# Tuning a helical minibinder against a bacterial nucleotidyl transferase domain

The target is a bacterial polymerase nucleotidyl transferase domain-containing protein, and the starting design is a 72-residue helical minibinder.

Target sequence: MEGLEKVVQELRVNSIEGEIWIDGSFVTEKMNPEDVDLVLRIAAQFYENATQTRREAVNWLASNLRNTHLCHSYYFMEWPEDHTNYWVGQYMYNYWMRQFGFSRSNEMKGIPVVVL

Starting design: DRWREIMQELHQMFNEILLEAKSKEELIKLLKEFLDIIDDVIKEVDKSDDKEAKEEFEEFKSFVESVLKHLQ

Co-folded model of the target and the binder:
């Protein structure tokens, strides 16, 4: 819990815009000392047009935060419909939806989201 | 924790490929090379007999294969 809050606070201090998806079975309340999985959903234009400080914050998120924040964190990008990477972004969205939105028994579950 | 860290590294490599590639042809080439790296990881996971980790890496591989198939 505290590690996740620090991650969110760091992203907000750096003015990162997007959504943080959290592994959504209320995992943090059921486990004690287990890691939290999260993924940052961002627009690719935000990353590519960002200041170096903002890009460094996203790259920091994708680094190994397990020992300091008890998080395994990722990001994925989305592109506009007229971009060559548009469909890659759609495939990434579906991939993370499957990872976070379904249990191991393939039952749908909610995904907690923090909007930045 | 070992396999989660490796999975995180693979996702970062994938993101970097998407940012680095300057053409659709280069993207396809880099993703094909990336699949070889994922296969090497799966071979290592097989040695550990961690079925859950193996399923996760195979699902990620299948995702990359789907992206490649769409691009081609």
């Amino acid at each position: 819990m505290e590690g996740l809050e620090k991650v969110v606070q760091e992203l907000r201090v750096n003015s990162i815009e997007g959504e943080i998806w959290i592994d959504g079975s209320f995992v943090t309340e059921k486990m004690n000392p287990e890691d939290v999985d999260l993924v940052l959903r961002i627009a690719a234009q935000f990353y590519e047009n960002a200041t170096q400080t903002r890009r460094e914050a996203v790259n920091w998120l994708a680094s190994n935060l397990r020992n300091t924040h008890l998080c395994h964190s990722y990001y994925f990008m989305e592109w506009p419909e007229d971009h060559t990477n548009y469909w890659v972004g759609q495939y990434m969205y579906n991939y993370w939806m499957r990872q976070f939105g379904f249990s191991r028994s393939n039952e749908m579950k909610g995904i907690p989201v923090v909007v930045l | 924790d070992r396999w989660r860290e490796i999975m995180q590294e693979l996702h970062q490599m994938f993101n970097e490929i998407l940012l680095e590639a300057k053409s659709k042809e280069e993207l396809i080439k880099l993703l094909k090379e990336f699949l070889d790296i994922i296969d090497d990881v799966i071979k290592e996971v097989d040695k550990s007999d961690d079925k859950e980790a193996k399923e996760e890496f195979e699902e990620f591989k299948s995702f990359v294969e789907s992206v490649l198939k769409h691009l081609q």

The binder rests on its first and third helices. Helix 1 runs along the target's strand from His72 to Met77, hydrogen bonding to its backbone through Gln8 and Asn15. Helix 3 lies against the target helix bearing Trp87, Tyr91, Met92 and Tyr95. All structures and binding effects here are computed predictions, with no laboratory measurement behind them.

## 1. Asn15→Arg

The binder's Asn15, in helix 1, hydrogen bonds to the backbone of target Tyr75 and packs against Tyr75 and Met77. In summary, Asn15→Arg is a predicted setback.

Arginine keeps the backbone bond and adds another to Tyr75, but leaves Met77, and the binder's His11 loses its hydrogen bond to target Tyr95. The longer side chain probably fits less comfortably against the strand.

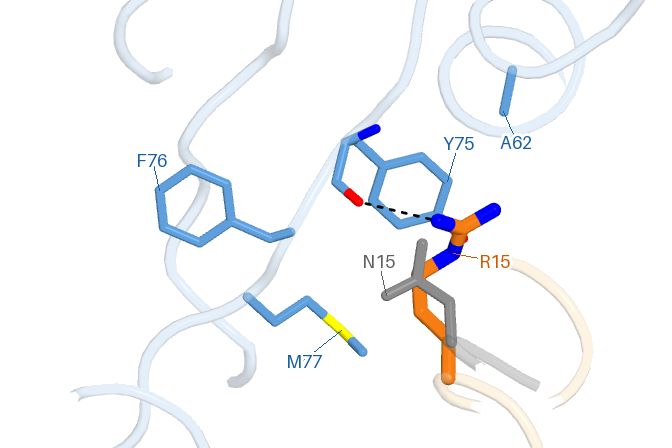
Asn15→Arg beside target Tyr75, Phe76 and Met77, with the old side chain gray, the new one orange and target residues blue. The close-ups each come from a single predicted structure, whose polar contacts are dashed; the text counts only contacts that most of the models share.

## 2. Leu19→Phe and Glu59→Phe

Leu19 in binder helix 1 touches target Tyr47, Glu48 and Met77, while Glu59 in helix 3 hydrogen bonds to target Gln99. This candidate's predicted grip is looser than before.

Phe59 lies against target Tyr95, Arg98 and Gln99 but cannot make the hydrogen bond. Both Phe19 and the binder's Asn15 lose touch with Met77. Either substitution could be responsible.

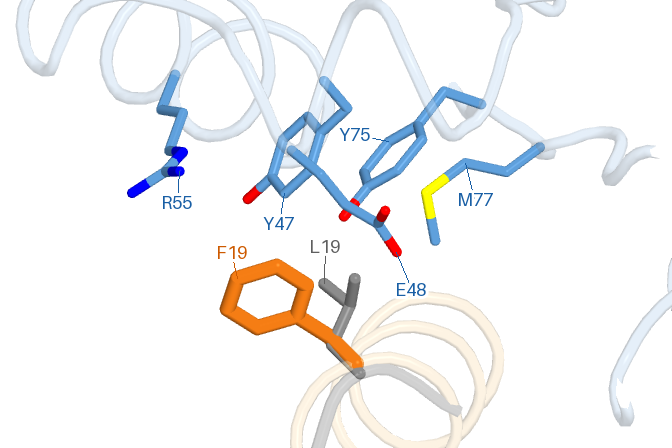
Leu19→Phe with target Tyr47, Glu48, Tyr75 and Met77.

## 3. His70→Gln

Near the end of binder helix 3, His70 packs against target Trp87 and Tyr91 and hydrogen bonds to the latter. Engagement with the target likely remains steady in the prediction.

Glutamine reproduces these contacts, so the imidazole ring seems dispensable. The starting design remains the running best.

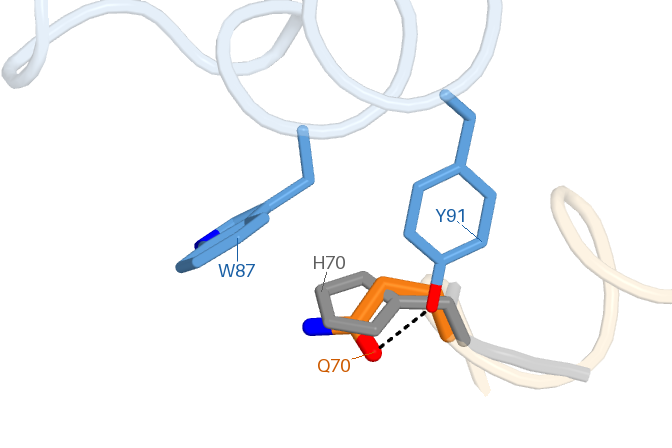
His70→Gln with target Trp87 and Tyr91.

## 4. Asn15→Trp

This candidate replaces the small binder amide that sits against target Tyr75 and Met77. Here Asn15→Trp sharply lowers predicted binding.

Tryptophan retains the Tyr75 backbone bond and also reaches target Phe76, Trp79 and Met92. Its neighbours pay for that: binder Leu18 loses target Trp79 and Val88, and Leu19 loses Tyr47. The bulky ring probably disturbs how the helix seats.

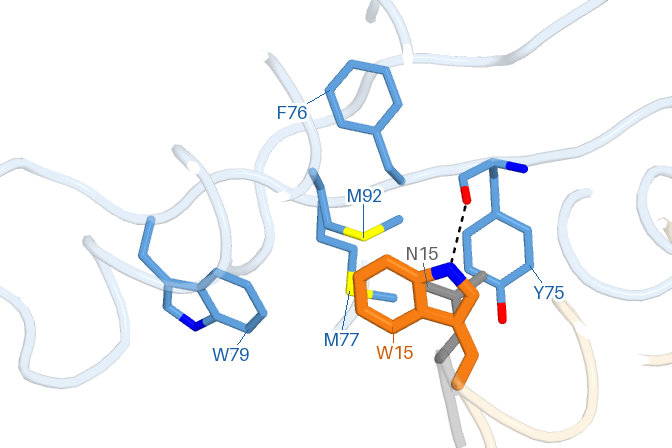
Asn15→Trp with target Tyr75, Phe76, Met77, Trp79 and Met92.

## 5. Leu27→Ala and Glu59→Met

Leu27 in binder helix 2 only grazes target Asn85, and Glu59 supplies the hydrogen bond to target Gln99. The modelled complex binds less tightly than the running best.

Ala27 has no lasting target contact, and Met59 merely brushes Tyr95 and Gln99. As in candidate 2, the Gln99 bond disappears, along with that between binder His70 and target Tyr91. That suggests a role for Glu59, though it is never changed alone.

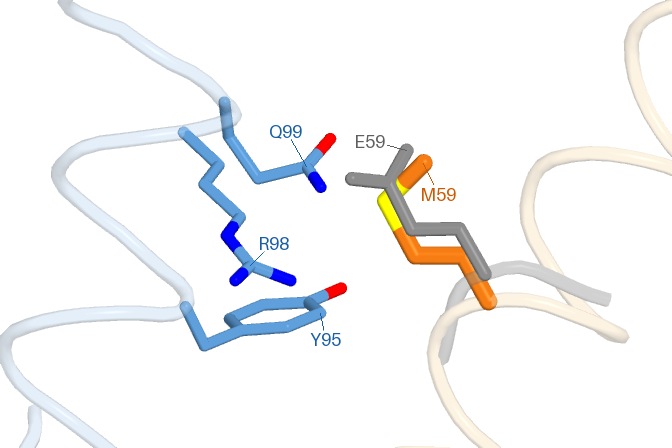
Glu59→Met with target Tyr95, Arg98 and Gln99.

## 6. Phe60→Tyr and His70→Thr

In binder helix 3, Phe60 rests on target Tyr95, and His70 meets target Trp87 and Tyr91. Overall, the pair is predicted to be a neutral change.

Tyr60 still packs on Tyr95, and Thr70 preserves both the packing and the Tyr91 hydrogen bond. With the contacts essentially unchanged, the starting design stays in place.

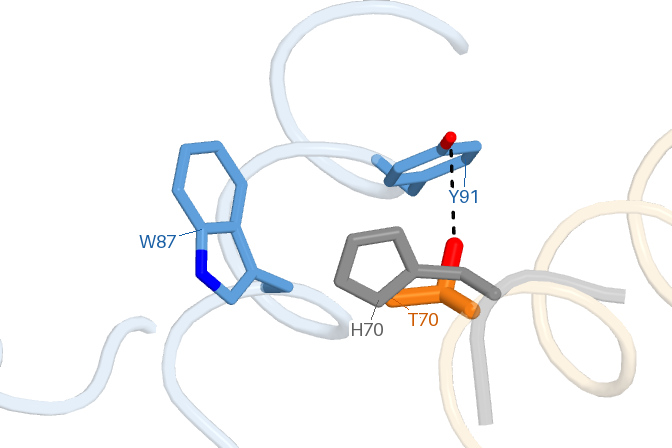
His70→Thr with target Trp87 and Tyr91.

## 7. His11→Trp

His11 in binder helix 1 sits among target Tyr74, Tyr95 and Trp96, hydrogen bonding to Tyr95. The variant's computed grip on the target is tighter than before.

Tryptophan gives up the hydrogen bond but keeps these aromatic neighbours and adds target Met92, which binder Leu18 now touches too. The larger ring probably fills this hydrophobic pocket more completely. This candidate becomes the running best.

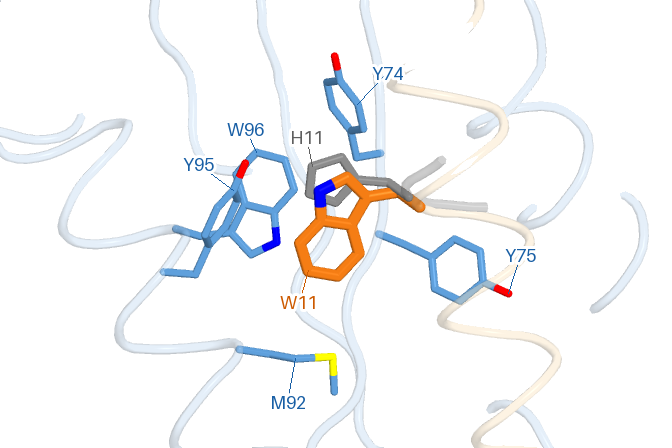
His11→Trp with target Tyr74, Met92, Tyr95 and Trp96.

## 8. Glu56→Asp and Phe63→Leu

Both positions lie in binder helix 3, where Glu56 has no persistent partner and Phe63 packs against target Tyr91, Met92 and Tyr95. Predicted engagement with the target likely intensifies.

Asp56 forms a salt bridge with target Arg104, and Leu63 keeps the phenylalanine's partners. Binder Trp11 now reaches target Phe76, and binder Met7 meets Tyr74. The charge pair may help, or the smaller leucine may let the helices settle closer; their effects cannot be separated. Both substitutions join Trp11 in the running best.

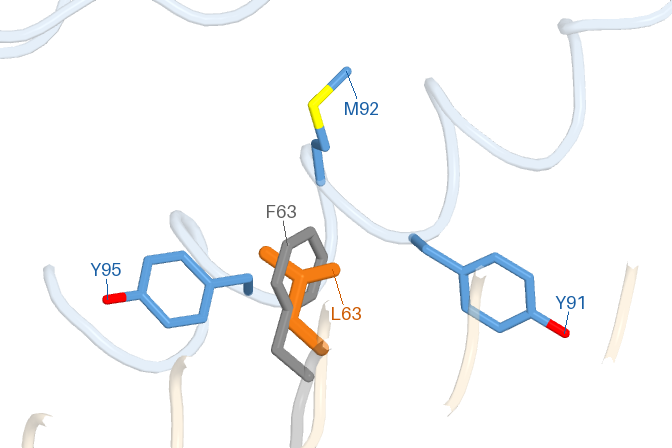
Phe63→Leu with target Tyr91, Met92 and Tyr95.

## 9. Glu5→Arg

Early in binder helix 1, Glu5 touches and hydrogen bonds to Asn64 in a target loop. Here the charge reversal keeps predicted binding steady.

Arginine makes only glancing contact with Asn64, so the lost hydrogen bond was probably worth little. The running best keeps Glu5.

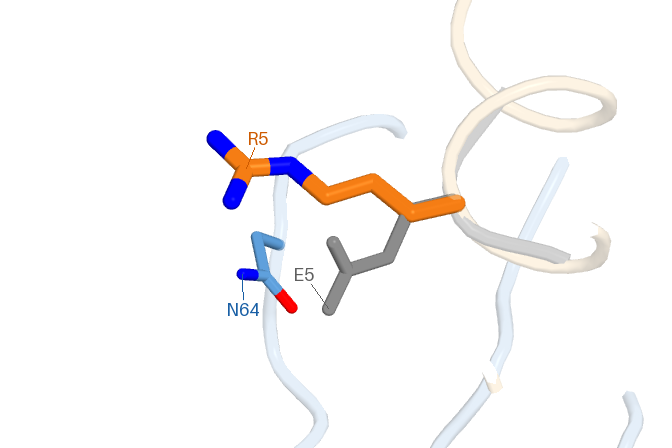
Glu5→Arg with target Asn64.

## 10. Trp11→Ile and His70→Val

Binder Trp11 now contacts target Tyr74, Phe76, Met92, Tyr95 and Trp96, while His70 packs against target Trp87 and Tyr91. The resulting complex is expected to bind less tightly than the running best.

Val70 keeps the histidine's packing, but Ile11 reaches only Tyr74 and Trp96. Since position 70 tolerated earlier changes, an underfilled pocket is the likelier cause, although this candidate does not isolate it.

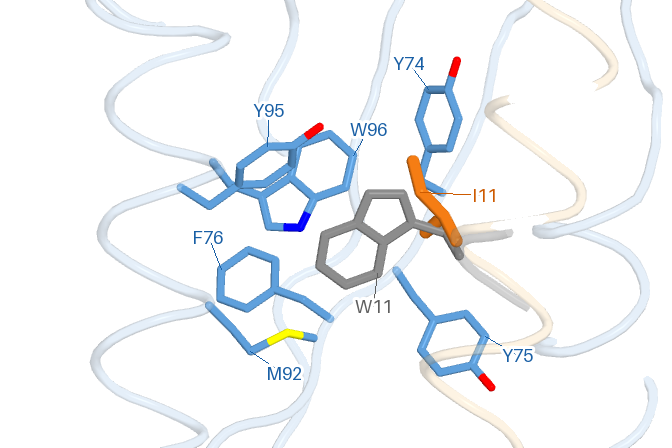
Trp11→Ile with target Tyr74, Phe76, Met92, Tyr95 and Trp96.

## 11. Trp11→Arg

This time the binder's Trp11 alone is replaced, in its pocket of target aromatics and Met92. On balance, Trp11→Arg is a large predicted setback.

Arginine touches Tyr74 and Trp96 and hydrogen bonds to Tyr95, yet loses Phe76 and Met92. Placing a charge in these largely nonpolar surroundings probably costs much more than the hydrogen bond returns.

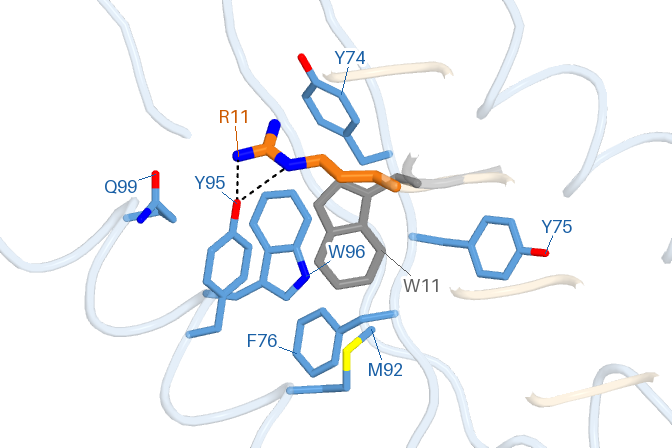
Trp11→Arg with target Tyr74, Phe76, Met92, Tyr95 and Trp96.

## 12. Gln8→Thr and Asn15→Phe

Binder Gln8 hydrogen bonds to the backbone of target Ser63 and Ser73 and packs on Tyr74; Asn15 bonds to the Tyr75 backbone. The variant's predicted grip is far looser than before.

The model cannot place this binder reliably, so no new contacts can be described. Threonine is plausibly too short to replace glutamine, and phenylalanine's side chain cannot form a conventional hydrogen bond, but the contribution of each is unknown.

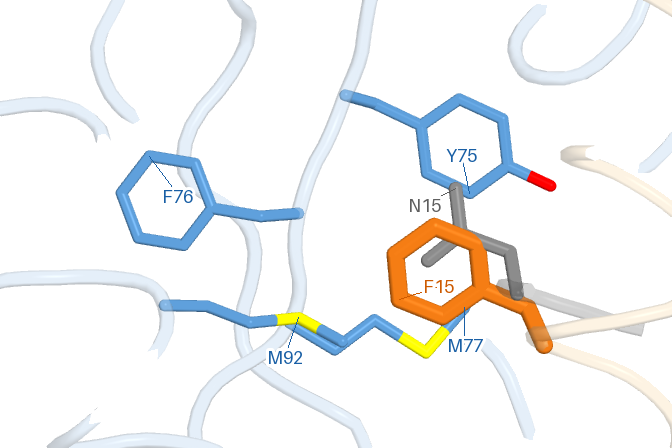
Asn15→Phe with target Tyr75, Phe76, Met77 and Met92.

## 13. Leu19→Glu

The binder's Leu19 lies against target Tyr47, Glu48 and Met77. With glutamate there, modelled engagement with the target likely fades.

Glu19 keeps Tyr47 and Met77 and hydrogen bonds to target Tyr75, but leaves Glu48, perhaps repelled by its like charge. Binder Asn15 and Leu18 both lose Met77. As in candidate 2, replacing this leucine accompanies thinner packing around that methionine.

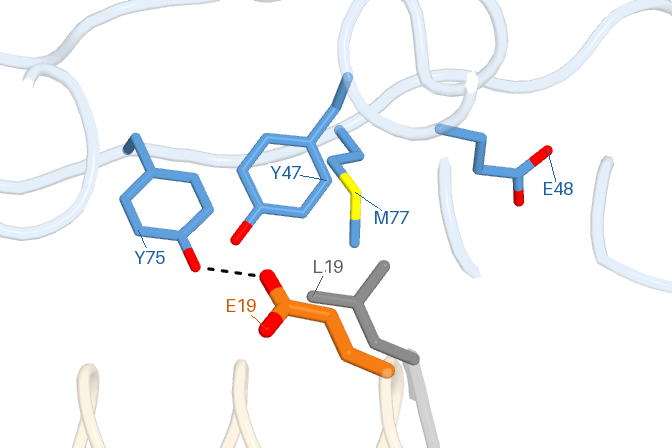
Leu19→Glu with target Tyr47, Glu48, Tyr75 and Met77.

## 14. Met7→Tyr and Leu27→His

Met7 in binder helix 1 packs against target Tyr74, and Leu27 in helix 2 just brushes target Asn85. Together, these substitutions greatly lower predicted binding.

Tyr7 adds contact with target Trp96 and a hydrogen bond to Tyr95, while binder Trp11 loses Phe76. His27 makes no consistent target contact. Tyrosine may crowd the tryptophan's pocket, or losing Leu27 may unsettle the binder's own packing.

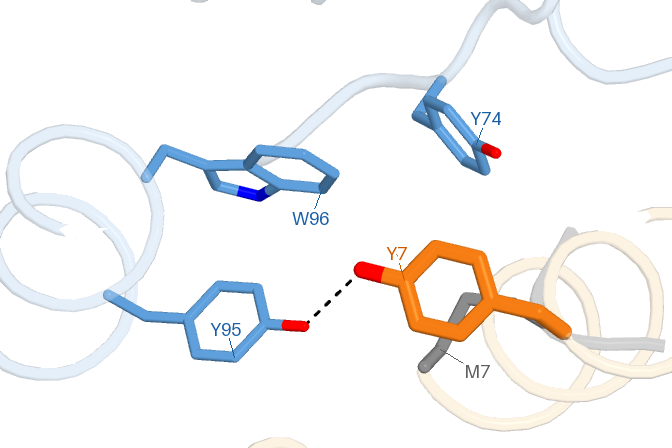
Met7→Tyr with target Tyr74, Tyr95 and Trp96.

## 15. Leu63→Gln and Val67→Leu

On binder helix 3, Leu63 meets target Tyr91, Met92 and Tyr95, and Val67 meets target Val88 and Tyr91. The computed complex binds far less tightly than the running best.

Gln63 hydrogen bonds to target Arg98 and the Tyr91 backbone, but both it and binder Leu18 lose Met92. Leu67 keeps the valine's partners. A polar amide probably suits this hydrophobic patch poorly, though extra bulk at 67 could contribute.

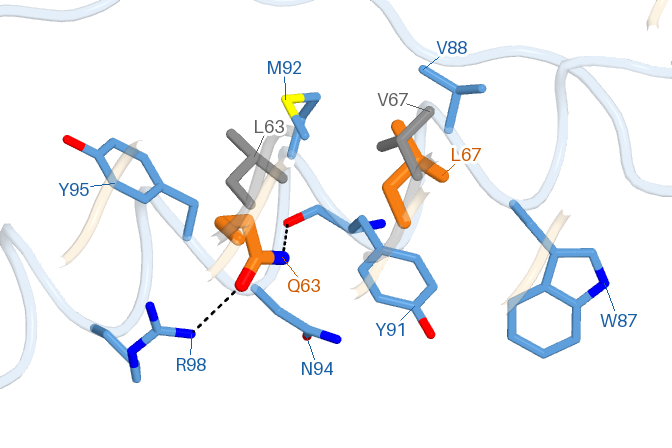
Leu63→Gln and Val67→Leu with target Val88, Tyr91, Met92, Tyr95 and Arg98.

## 16. Glu5→Lys

Lysine replaces the binder glutamate that hydrogen bonds to target Asn64. In sum, Glu5→Lys is predicted to be a neutral change.

Like arginine, lysine only skims Asn64, again suggesting that this contact contributes little. The running best is unchanged.

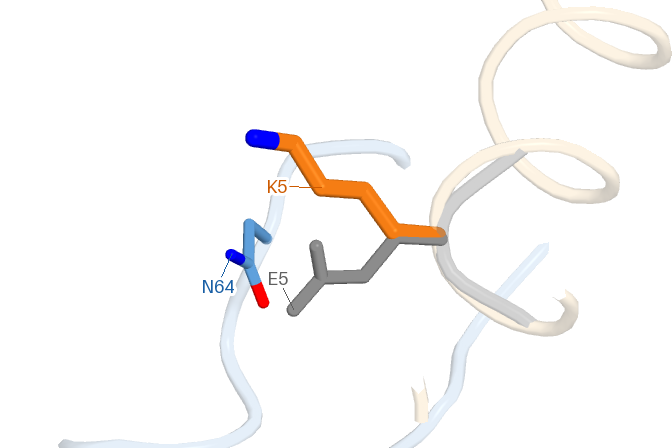
Glu5→Lys with target Asn64.

## What this target wants from a binder

The best design overall is candidate 8, carrying His11→Trp, Glu56→Asp and Phe63→Leu. It is predicted to bind far better than the starting design, with a confidently modelled interface.

Final design: DRWREIMQELWQMFNEILLEAKSKEELIKLLKEFLDIIDDVIKEVDKSDDKEAKEDFEEFKSLVESVLKHLQ

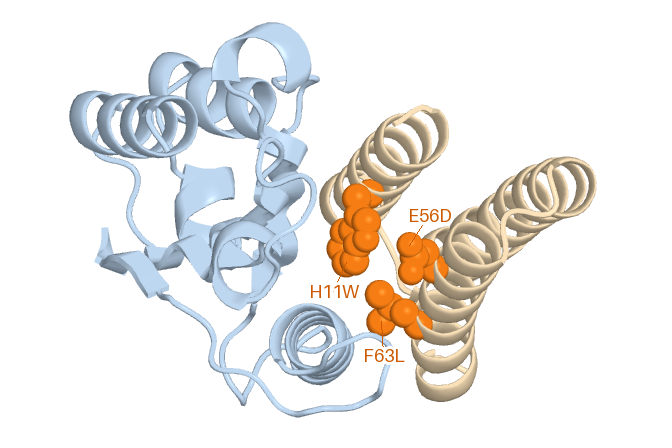
The whole final complex, with the target pale blue, the binder pale orange and side chains that differ from the start as orange spheres.

Most clearly, the predictions favor a large aromatic at binder position 11, where tryptophan spans target Tyr74, Phe76, Met92, Tyr95 and Trp96. Around it they favor moderately sized hydrophobic residues: Met7, Leu18, Leu19, Leu63 and Val67. They also favor keeping the amides of Gln8 and Asn15 against the target's backbone, with little extra bulk at 15.

On helix 3, the favored design presents Glu52, Glu55 and Asp56 to target Arg104 and keeps Glu59 beside target Gln99, though none is tested alone. Binder positions 5 and 70 appear tolerant.

The predictions argue against a charge at binder position 11 or 19 and large side chains at 15. Less certainly, they disfavor a polar residue at 63, an aromatic at 7 or 19, and replacing Leu27. Added hydrogen bonds repeatedly fail to make up for lost packing around the target's Met77 and Met92.